Side-chain changes in an antibody against a Leptospira DUF736 protein

The target is a DUF736 domain-containing protein from Leptospira: MSKLGYMSAEKTDKNGKRFFDLEINLPFCVKMKFFVTENGQKHSPDGKHSSPDFYVYYATNRVGAIWKKISKNSQEFLSAEIVAPSFPDGKLKFALFLNKEDQDTYNVIVSTQRERGDEVTEEVPY

The starting binder is an antibody Fv: VH: QVQLVQSGAEVKKPGASVKVSCKASGYTFTRKLIHWVRQAPGQGLEWVGWINPLKGSTRYAQKFRGRVTMTRDTSISTAYMELSRLRSDDTAVYYCARLDPQSTTLAFDYWGRGTLVTVSS VL: QAVLTQPPSVSGAPGQRVTISCTGSSSNILDKFNVHWYQQLPGTAPKLLIYGLKLRPSGVPDRFSGSKSGTSASLAITGLQAEDEADYYCQSTELVFLASVFGGGTQLTVL

Here is the predicted structure of the unmutated complex.
Amino acid sequence: MSKLGYMSAEKTDKNGKRFFDLEINLPFCVKMKFFVTENGQKHSPDGKHSSPDFYVYYATNRVGAIWKKISKNSQEFLSAEIVAPSFPDGKLKFALFLNKEDQDTYNVIVSTQRERGDEVTEEVPY
Amino acid sequence: QVQLVQSGAEVKKPGASVKVSCKASGYTFTRKLIHWVRQAPGQGLEWVGWINPLKGSTRYAQKFRGRVTMTRDTSISTAYMELSRLRSDDTAVYYCARLDPQSTTLAFDYWGRGTLVTVSS
Amino acid sequence: QAVLTQPPSVSGAPGQRVTISCTGSSSNILDKFNVHWYQQLPGTAPKLLIYGLKLRPSGVPDRFSGSKSGTSASLAITGLQAEDEADYYCQSTELVFLASVFGGGTQLTVL
């Protein structure tokens, strides 16, 4: 598992809306840049427990989602996916972990394990 | 041994400001977050905000935005919390606490002894 | 914002087992966040007692334990001793914003 991108600390646009930059740097690909916003509807009366915690956008198009998760080792992380037609099931799946050095950005960790209906539990030994 | 040493008690009038310090020792100051938590007399713990000592970035609880400023001086491993336009209900013990972002659980592992701030007319 | 609810007080006799609950809001966010427990002895700062739901820091006796069921976490204290008389707080930190929320606290009385 290696770092293949990052998510920024929270930012605010000119209109006061909060977002995050997400950059994915796959080998042999141009850098892919996205925006991430919180799902304001998750905790409303109409929200569902299973709904995403964040949405991923390319420009104005929603292309993915992010969920808060806890690993078997009690580590909190973010599980994410975006539309990626060249990947299994049409999705690029990845995890976000807090960056240990700068303490308020997140490392994009892409699993290389090929999935055949199995869930992948990512463990970070450190 | 990890220690967080806080400045002494303060008495202020309404409308004034207070600046509380938290000097860290026994670890690399820039590698852990400093959180501030307050406790009014006879009440529970209330989160105020955090500072990233490496970057100087901060996040404040909504209740305190616009009145709190958190800073640090890395040369003396010291974090500061300044609360302005004090009101009598700001009377509390103000704690600094360390959070290790490299920890798997994000808990407050070490606490200062607290700084009593009394706001009275 | 998440809310953590604790009973205001619990009591037990020496040697007994007591539990303190920490219940998340109706959003059931405890399935996705760790819960930590702090002991605050009278006149002192809080001290980390249990972290990551059930892990104990070095120096904390094994008669303190944590667990989770659904929207609720529990701190259990077995073999209750007079020195356990304190206030106990649950707390959670949100990963993305690193913002924190505390329960209202529980006063434990040893009879």

The site spans target strands that carry F20, F54, K68, S74 to L78 and Y106, and loops that carry E10, H43, H49 and K100 to D104. Binder residues take the prefix H: for the heavy chain or L: for the light chain, and target residues take none. Numbering is sequential along each chain. All structures and outcomes here come from computation, not from experiment. Each mutant is made from the running best and compared with it, beginning with the starting binder.

Mutant 1. If the binder undergoes L:N34→L, its complex with the target is predicted to form far less readily. In CDR-L1, L:N34 hydrogen-bonds to the backbone of S74 through its side chain, and to E76 through its own backbone. The mutant has no reliable pose to inspect, but leucine's inability to make the side-chain bond is a likely cause. The change is dropped.

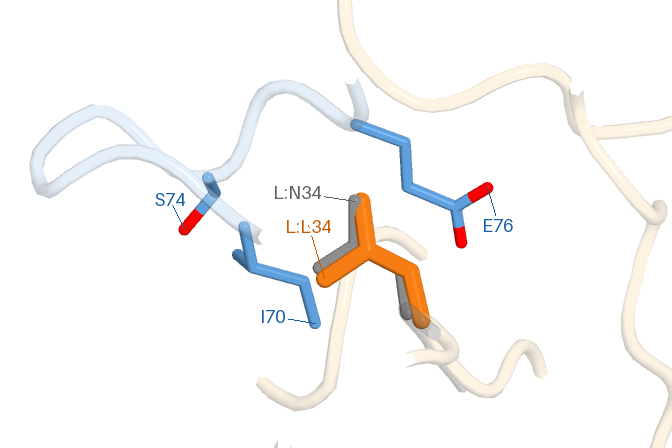
L:N34→L beside I70, S74 and E76, with the old side chain gray, the new one orange and target residues blue. The close-ups each come from a single predicted structure, whose polar contacts are dashed; some don't hold up in repeat predictions, and the text doesn't count them.

Mutant 2. With H:L33→W and H:S57→E, the modelled binder appears to bind far less tightly. H:L33 in CDR-H1 rests against Q103, and H:S57 in CDR-H2 just reaches D104. Tryptophan may crowd this loop, and glutamate may repel its aspartates, but the mutant cannot be placed with confidence and neither change is tested alone. Both are discarded.

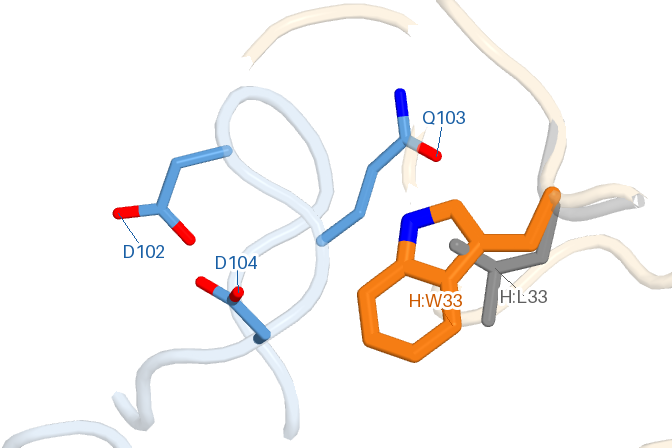
H:L33→W near D102, Q103 and D104, with the mutant laid onto the earlier design's pose.

Mutant 3. What happens to predicted binding with H:T104→G is that it rises sharply. The threonine in CDR-H3 lies against Q75, whereas glycine makes a backbone-to-backbone hydrogen bond with E76. H:L106 also settles against E76, and L:F97 against R18. Removing the branched side chain plausibly lets the loop fit more closely along the target strand. This mutant becomes the running best.

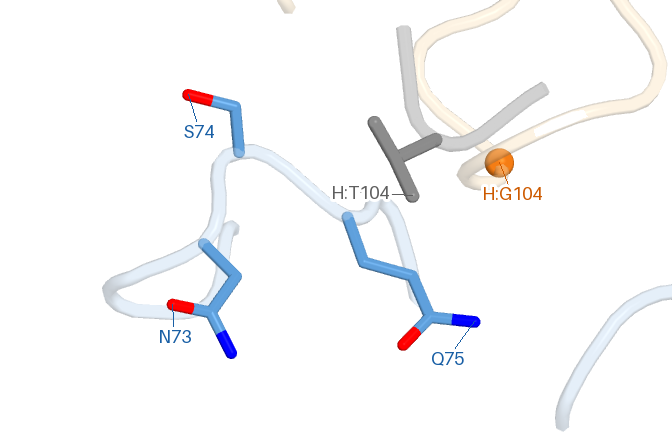
H:T104→G beside N73, S74 and Q75.

Mutant 4. If the binder undergoes L:L55→S and L:L95→Y, the complex is expected to form about as readily. In CDR-L2, serine gives up a faint contact with N73 and S74. In CDR-L3, tyrosine keeps the leucine's contacts with E76, F77, L78 and Y106, reaches L98, and hydrogen-bonds to the backbones of E76 and L98. However, H:L106 leaves E76 and L:F97 leaves R18, so gains and losses may cancel. Neither change is kept.

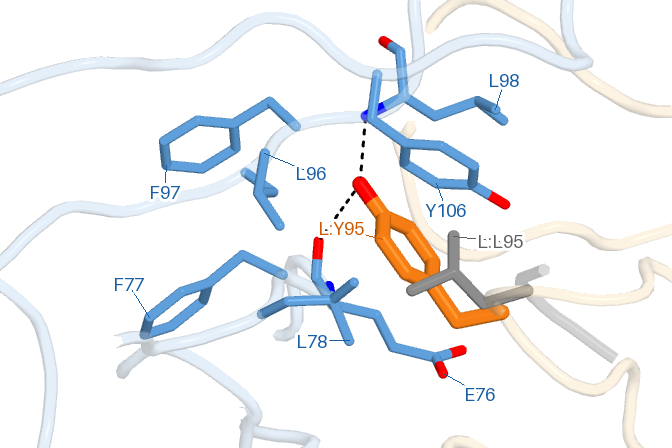
L:L95→Y among E76, F77, L78, L98 and Y106.

Mutant 5. With L:N34→D, the binder is predicted to hold the target far less tightly. In the running best, the asparagine side chain bonds to both E76 and the S74 backbone. Aspartate has nearly the same shape, but lacks the amide's hydrogen-bond donor and would bring a negative charge near E76. That explanation is an inference, since no dependable pose emerges. Asparagine stays.

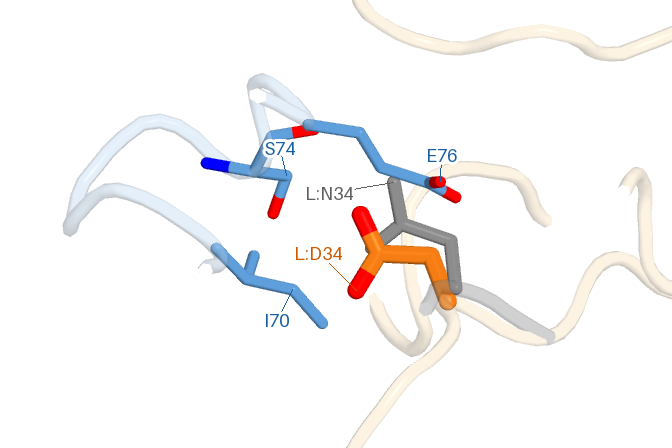
L:N34→D near I70, S74 and E76, with the mutant laid onto the earlier design's pose.

Mutant 6. With H:R59→F and L:N34→G, computed binding goes down steeply. H:R59 in CDR-H2 forms a salt bridge with E10 while sitting near the like-charged R18. Phenylalanine cannot keep that bridge, and glycine cannot supply the amide bonds of L:N34. The new pose is uncertain, but mutants 1 and 5 suggest that losing the asparagine could be enough. The pair is rejected.

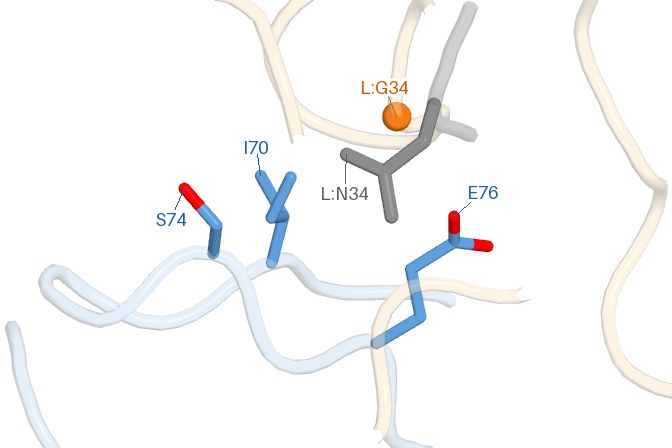
L:N34→G beside I70, S74 and E76.

Mutant 7. If the binder undergoes H:N52→R and L:N34→Y, the complex is predicted to form much less readily. H:N52 in CDR-H2 hydrogen-bonds to the D102 backbone, so both changes replace a compact, backbone-binding amide with something bulky. No trustworthy pose separates their effects, although the result again fits a need for asparagine at L:34. The running best stands.

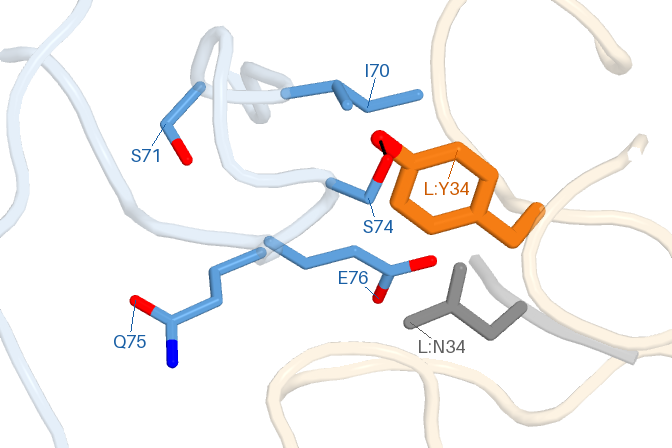
L:N34→Y among I70, S71, S74, Q75 and E76.

Mutant 8. With H:L106→M, the modelled binder appears to bind less tightly. This CDR-H3 leucine sits against E76, while methionine contacts L98 instead. The branched, less flexible leucine may better support the loop where it meets E76, and it is retained.

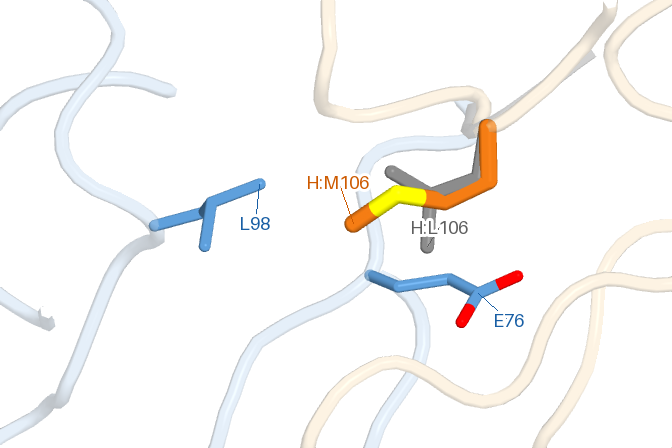
H:L106→M with E76 and L98.

Mutant 9. What happens to predicted binding with H:L33→K and L:F97→T is that it goes up. The lysine keeps the leucine's contact with Q103, adds hydrogen bonds to it, and forms a salt bridge with D104, which H:K55 releases. H:T30, H:K32 and H:N52 also gain hydrogen bonds to Q103. In CDR-L3, the phenylalanine lies against E10, R18, F20 and E38, whereas threonine only grazes E10 and R18. A positive charge seems well suited to the acidic loop around Q103, but the credit belongs to the pair. Both changes enter the running best.

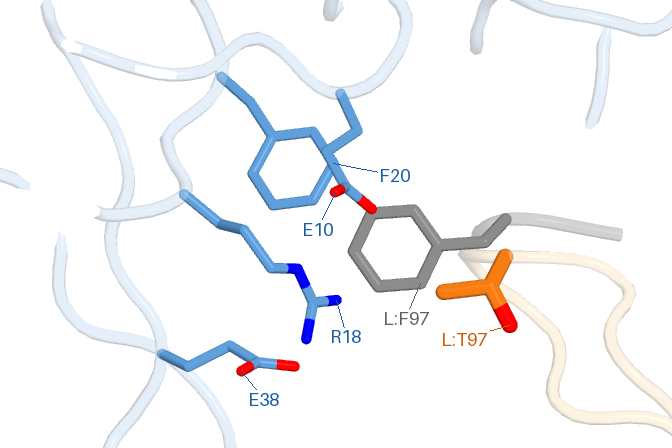
L:F97→T beside E10, R18, F20 and E38.

Mutant 10. If the binder undergoes H:N52→L and H:G104→D, the complex is expected to form less readily. The new aspartate keeps the backbone bond with E76, hydrogen-bonds to Q75 and forms a salt bridge with K100. The leucine, however, merely leans on target D104, where asparagine bonds to D102, Q103 and D104. H:T30, H:K32 and H:S57 lose hydrogen bonds to that loop too. Damage to this polar network probably outweighs the new bridge, and neither change is kept.

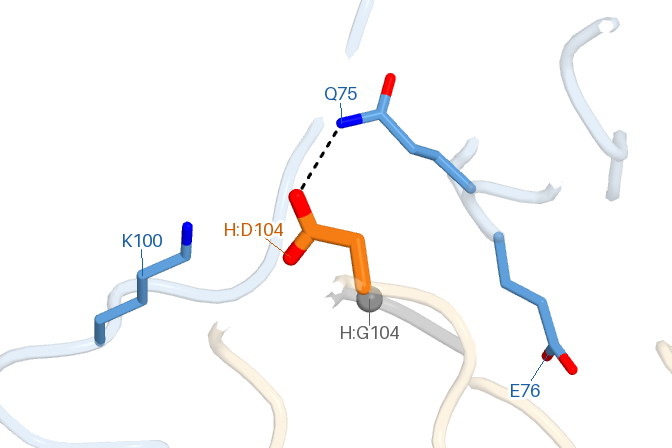
H:G104→D with Q75, E76 and K100.

Mutant 11. With H:R59→F alone, the binder is predicted to bind about as tightly. The salt bridge with E10 gives way to a glancing contact, L:N34 loses part of its contact with E76, and L:L95 loses its backbone bond to Y106. The bridge therefore seems dispensable here, which points to L:N34→G as the main problem in mutant 6. The running best is unchanged.

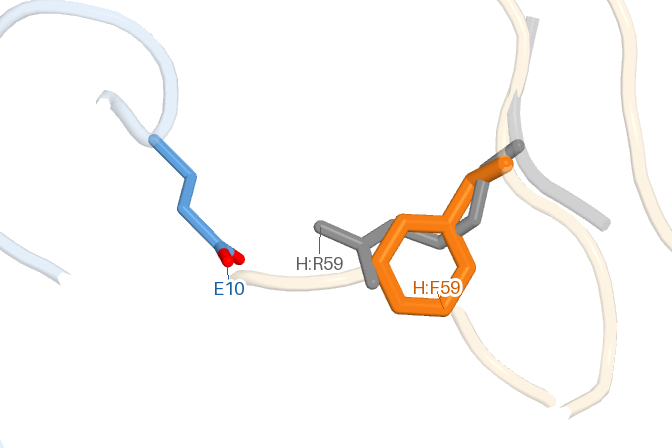
H:R59→F beside E10.

Mutant 12. With H:R59→I and H:T105→N, computed binding goes down. Isoleucine gives up the E10 bridge, and in CDR-H3 the threonine's packing against S74 becomes a light touch along S74 to E76. Hydrogen bonds from H:N52 to Q103, L:N34 to E76 and L:L95 to Y106 also disappear. Since mutant 11 tolerates losing the bridge, suspicion falls on H:T105→N, though isoleucine need not behave like phenylalanine. Both changes are dropped.

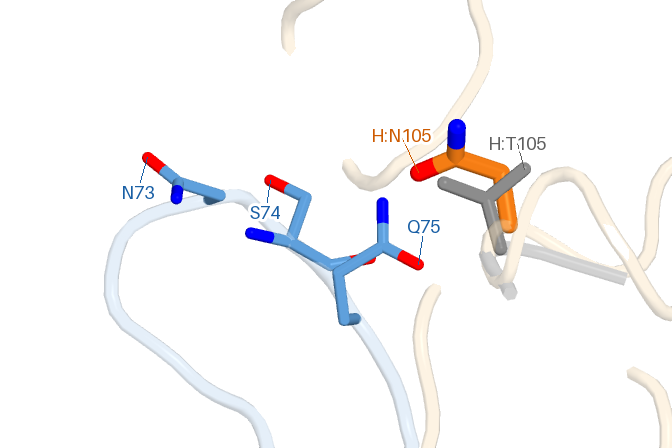
H:T105→N beside N73, S74 and Q75.

Mutant 13. If the binder undergoes L:D31→F and L:L95→R, the complex is predicted to form far less readily. In CDR-L1, the aspartate skims I70, while phenylalanine lies against H49. The arginine abandons the leucine's site at E76, F77, L78 and Y106 for H43 and D53, and L:V96 loses L78. A charged side chain probably suits this largely hydrophobic patch poorly, whereas leucine and tyrosine can both occupy it. The phenylalanine's share is unknown, and the pair is discarded.

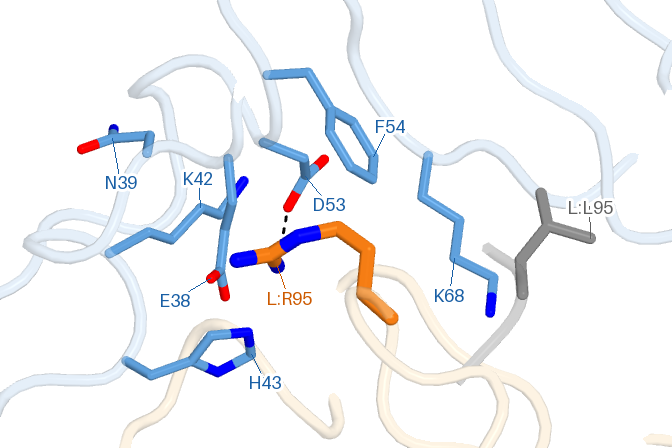
L:L95→R near K42, H43, D53, F54 and K68, with the old binder laid onto the new pose.

Mutant 14. With H:K32→Y and L:F33→K, the modelled binder appears to bind more tightly. In CDR-H1, a backbone bond to Q103 fades to a marginal contact with the tyrosine, while H:R31 gains contact with E101. H:N52 also loses its bond to Q103. In CDR-L1, the phenylalanine's packing against K68 is replaced by a nearby like charge. These contacts do not explain the gain. Both changes are carried forward.

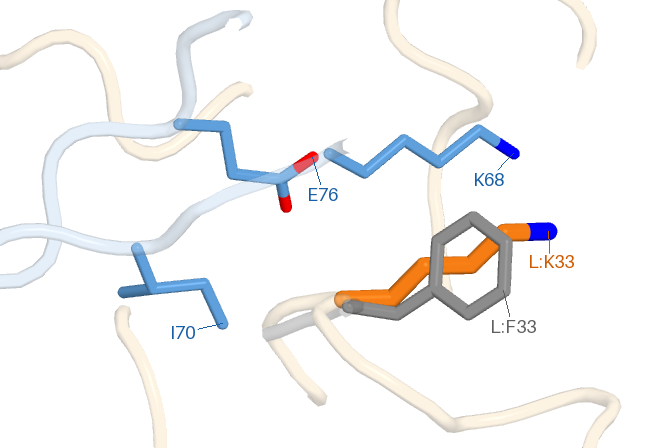
L:F33→K beside K68, I70 and E76.

The overall best is mutant 14, which carries H:K32→Y, H:L33→K, H:T104→G, L:F33→K and L:F97→T and is predicted to bind far better than the starting binder. Its sequence is: VH: QVQLVQSGAEVKKPGASVKVSCKASGYTFTRYKIHWVRQAPGQGLEWVGWINPLKGSTRYAQKFRGRVTMTRDTSISTAYMELSRLRSDDTAVYYCARLDPQSGTLAFDYWGRGTLVTVSS VL: QAVLTQPPSVSGAPGQRVTISCTGSSSNILDKKNVHWYQQLPGTAPKLLIYGLKLRPSGVPDRFSGSKSGTSASLAITGLQAEDEADYYCQSTELVTLASVFGGGTQLTVL

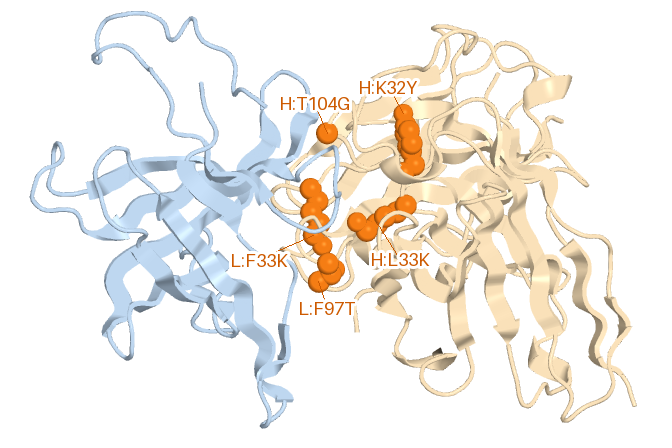
The final complex, with the target pale blue, the binder pale orange and the side chains that differ from the start as orange spheres.

Along the target strand from S74 to E76, the predictions favor a close fit with hydrogen bonds to the backbone. That means asparagine at L:34, glycine in preference to threonine at H:104, leucine at H:106 and, less certainly, threonine at H:105. At the acidic loop from D102 to D104, they favor polar partners: lysine at H:33, asparagine at H:52 and serine at H:57, although none is tested alone. The hydrophobic patch of F20, F54, F77, L78 and Y106 is covered by L:L95 and L:V96, with tyrosine apparently tolerated at L:95.

H:59 accepts arginine or phenylalanine, while H:Y32, L:K33 and L:T97 are favored only as members of their pairs. Above all, the predictions argue against replacing L:N34. They also caution against arginine at L:95, and against bulky, nonpolar or acidic replacements in the polar network facing Q103 and D104.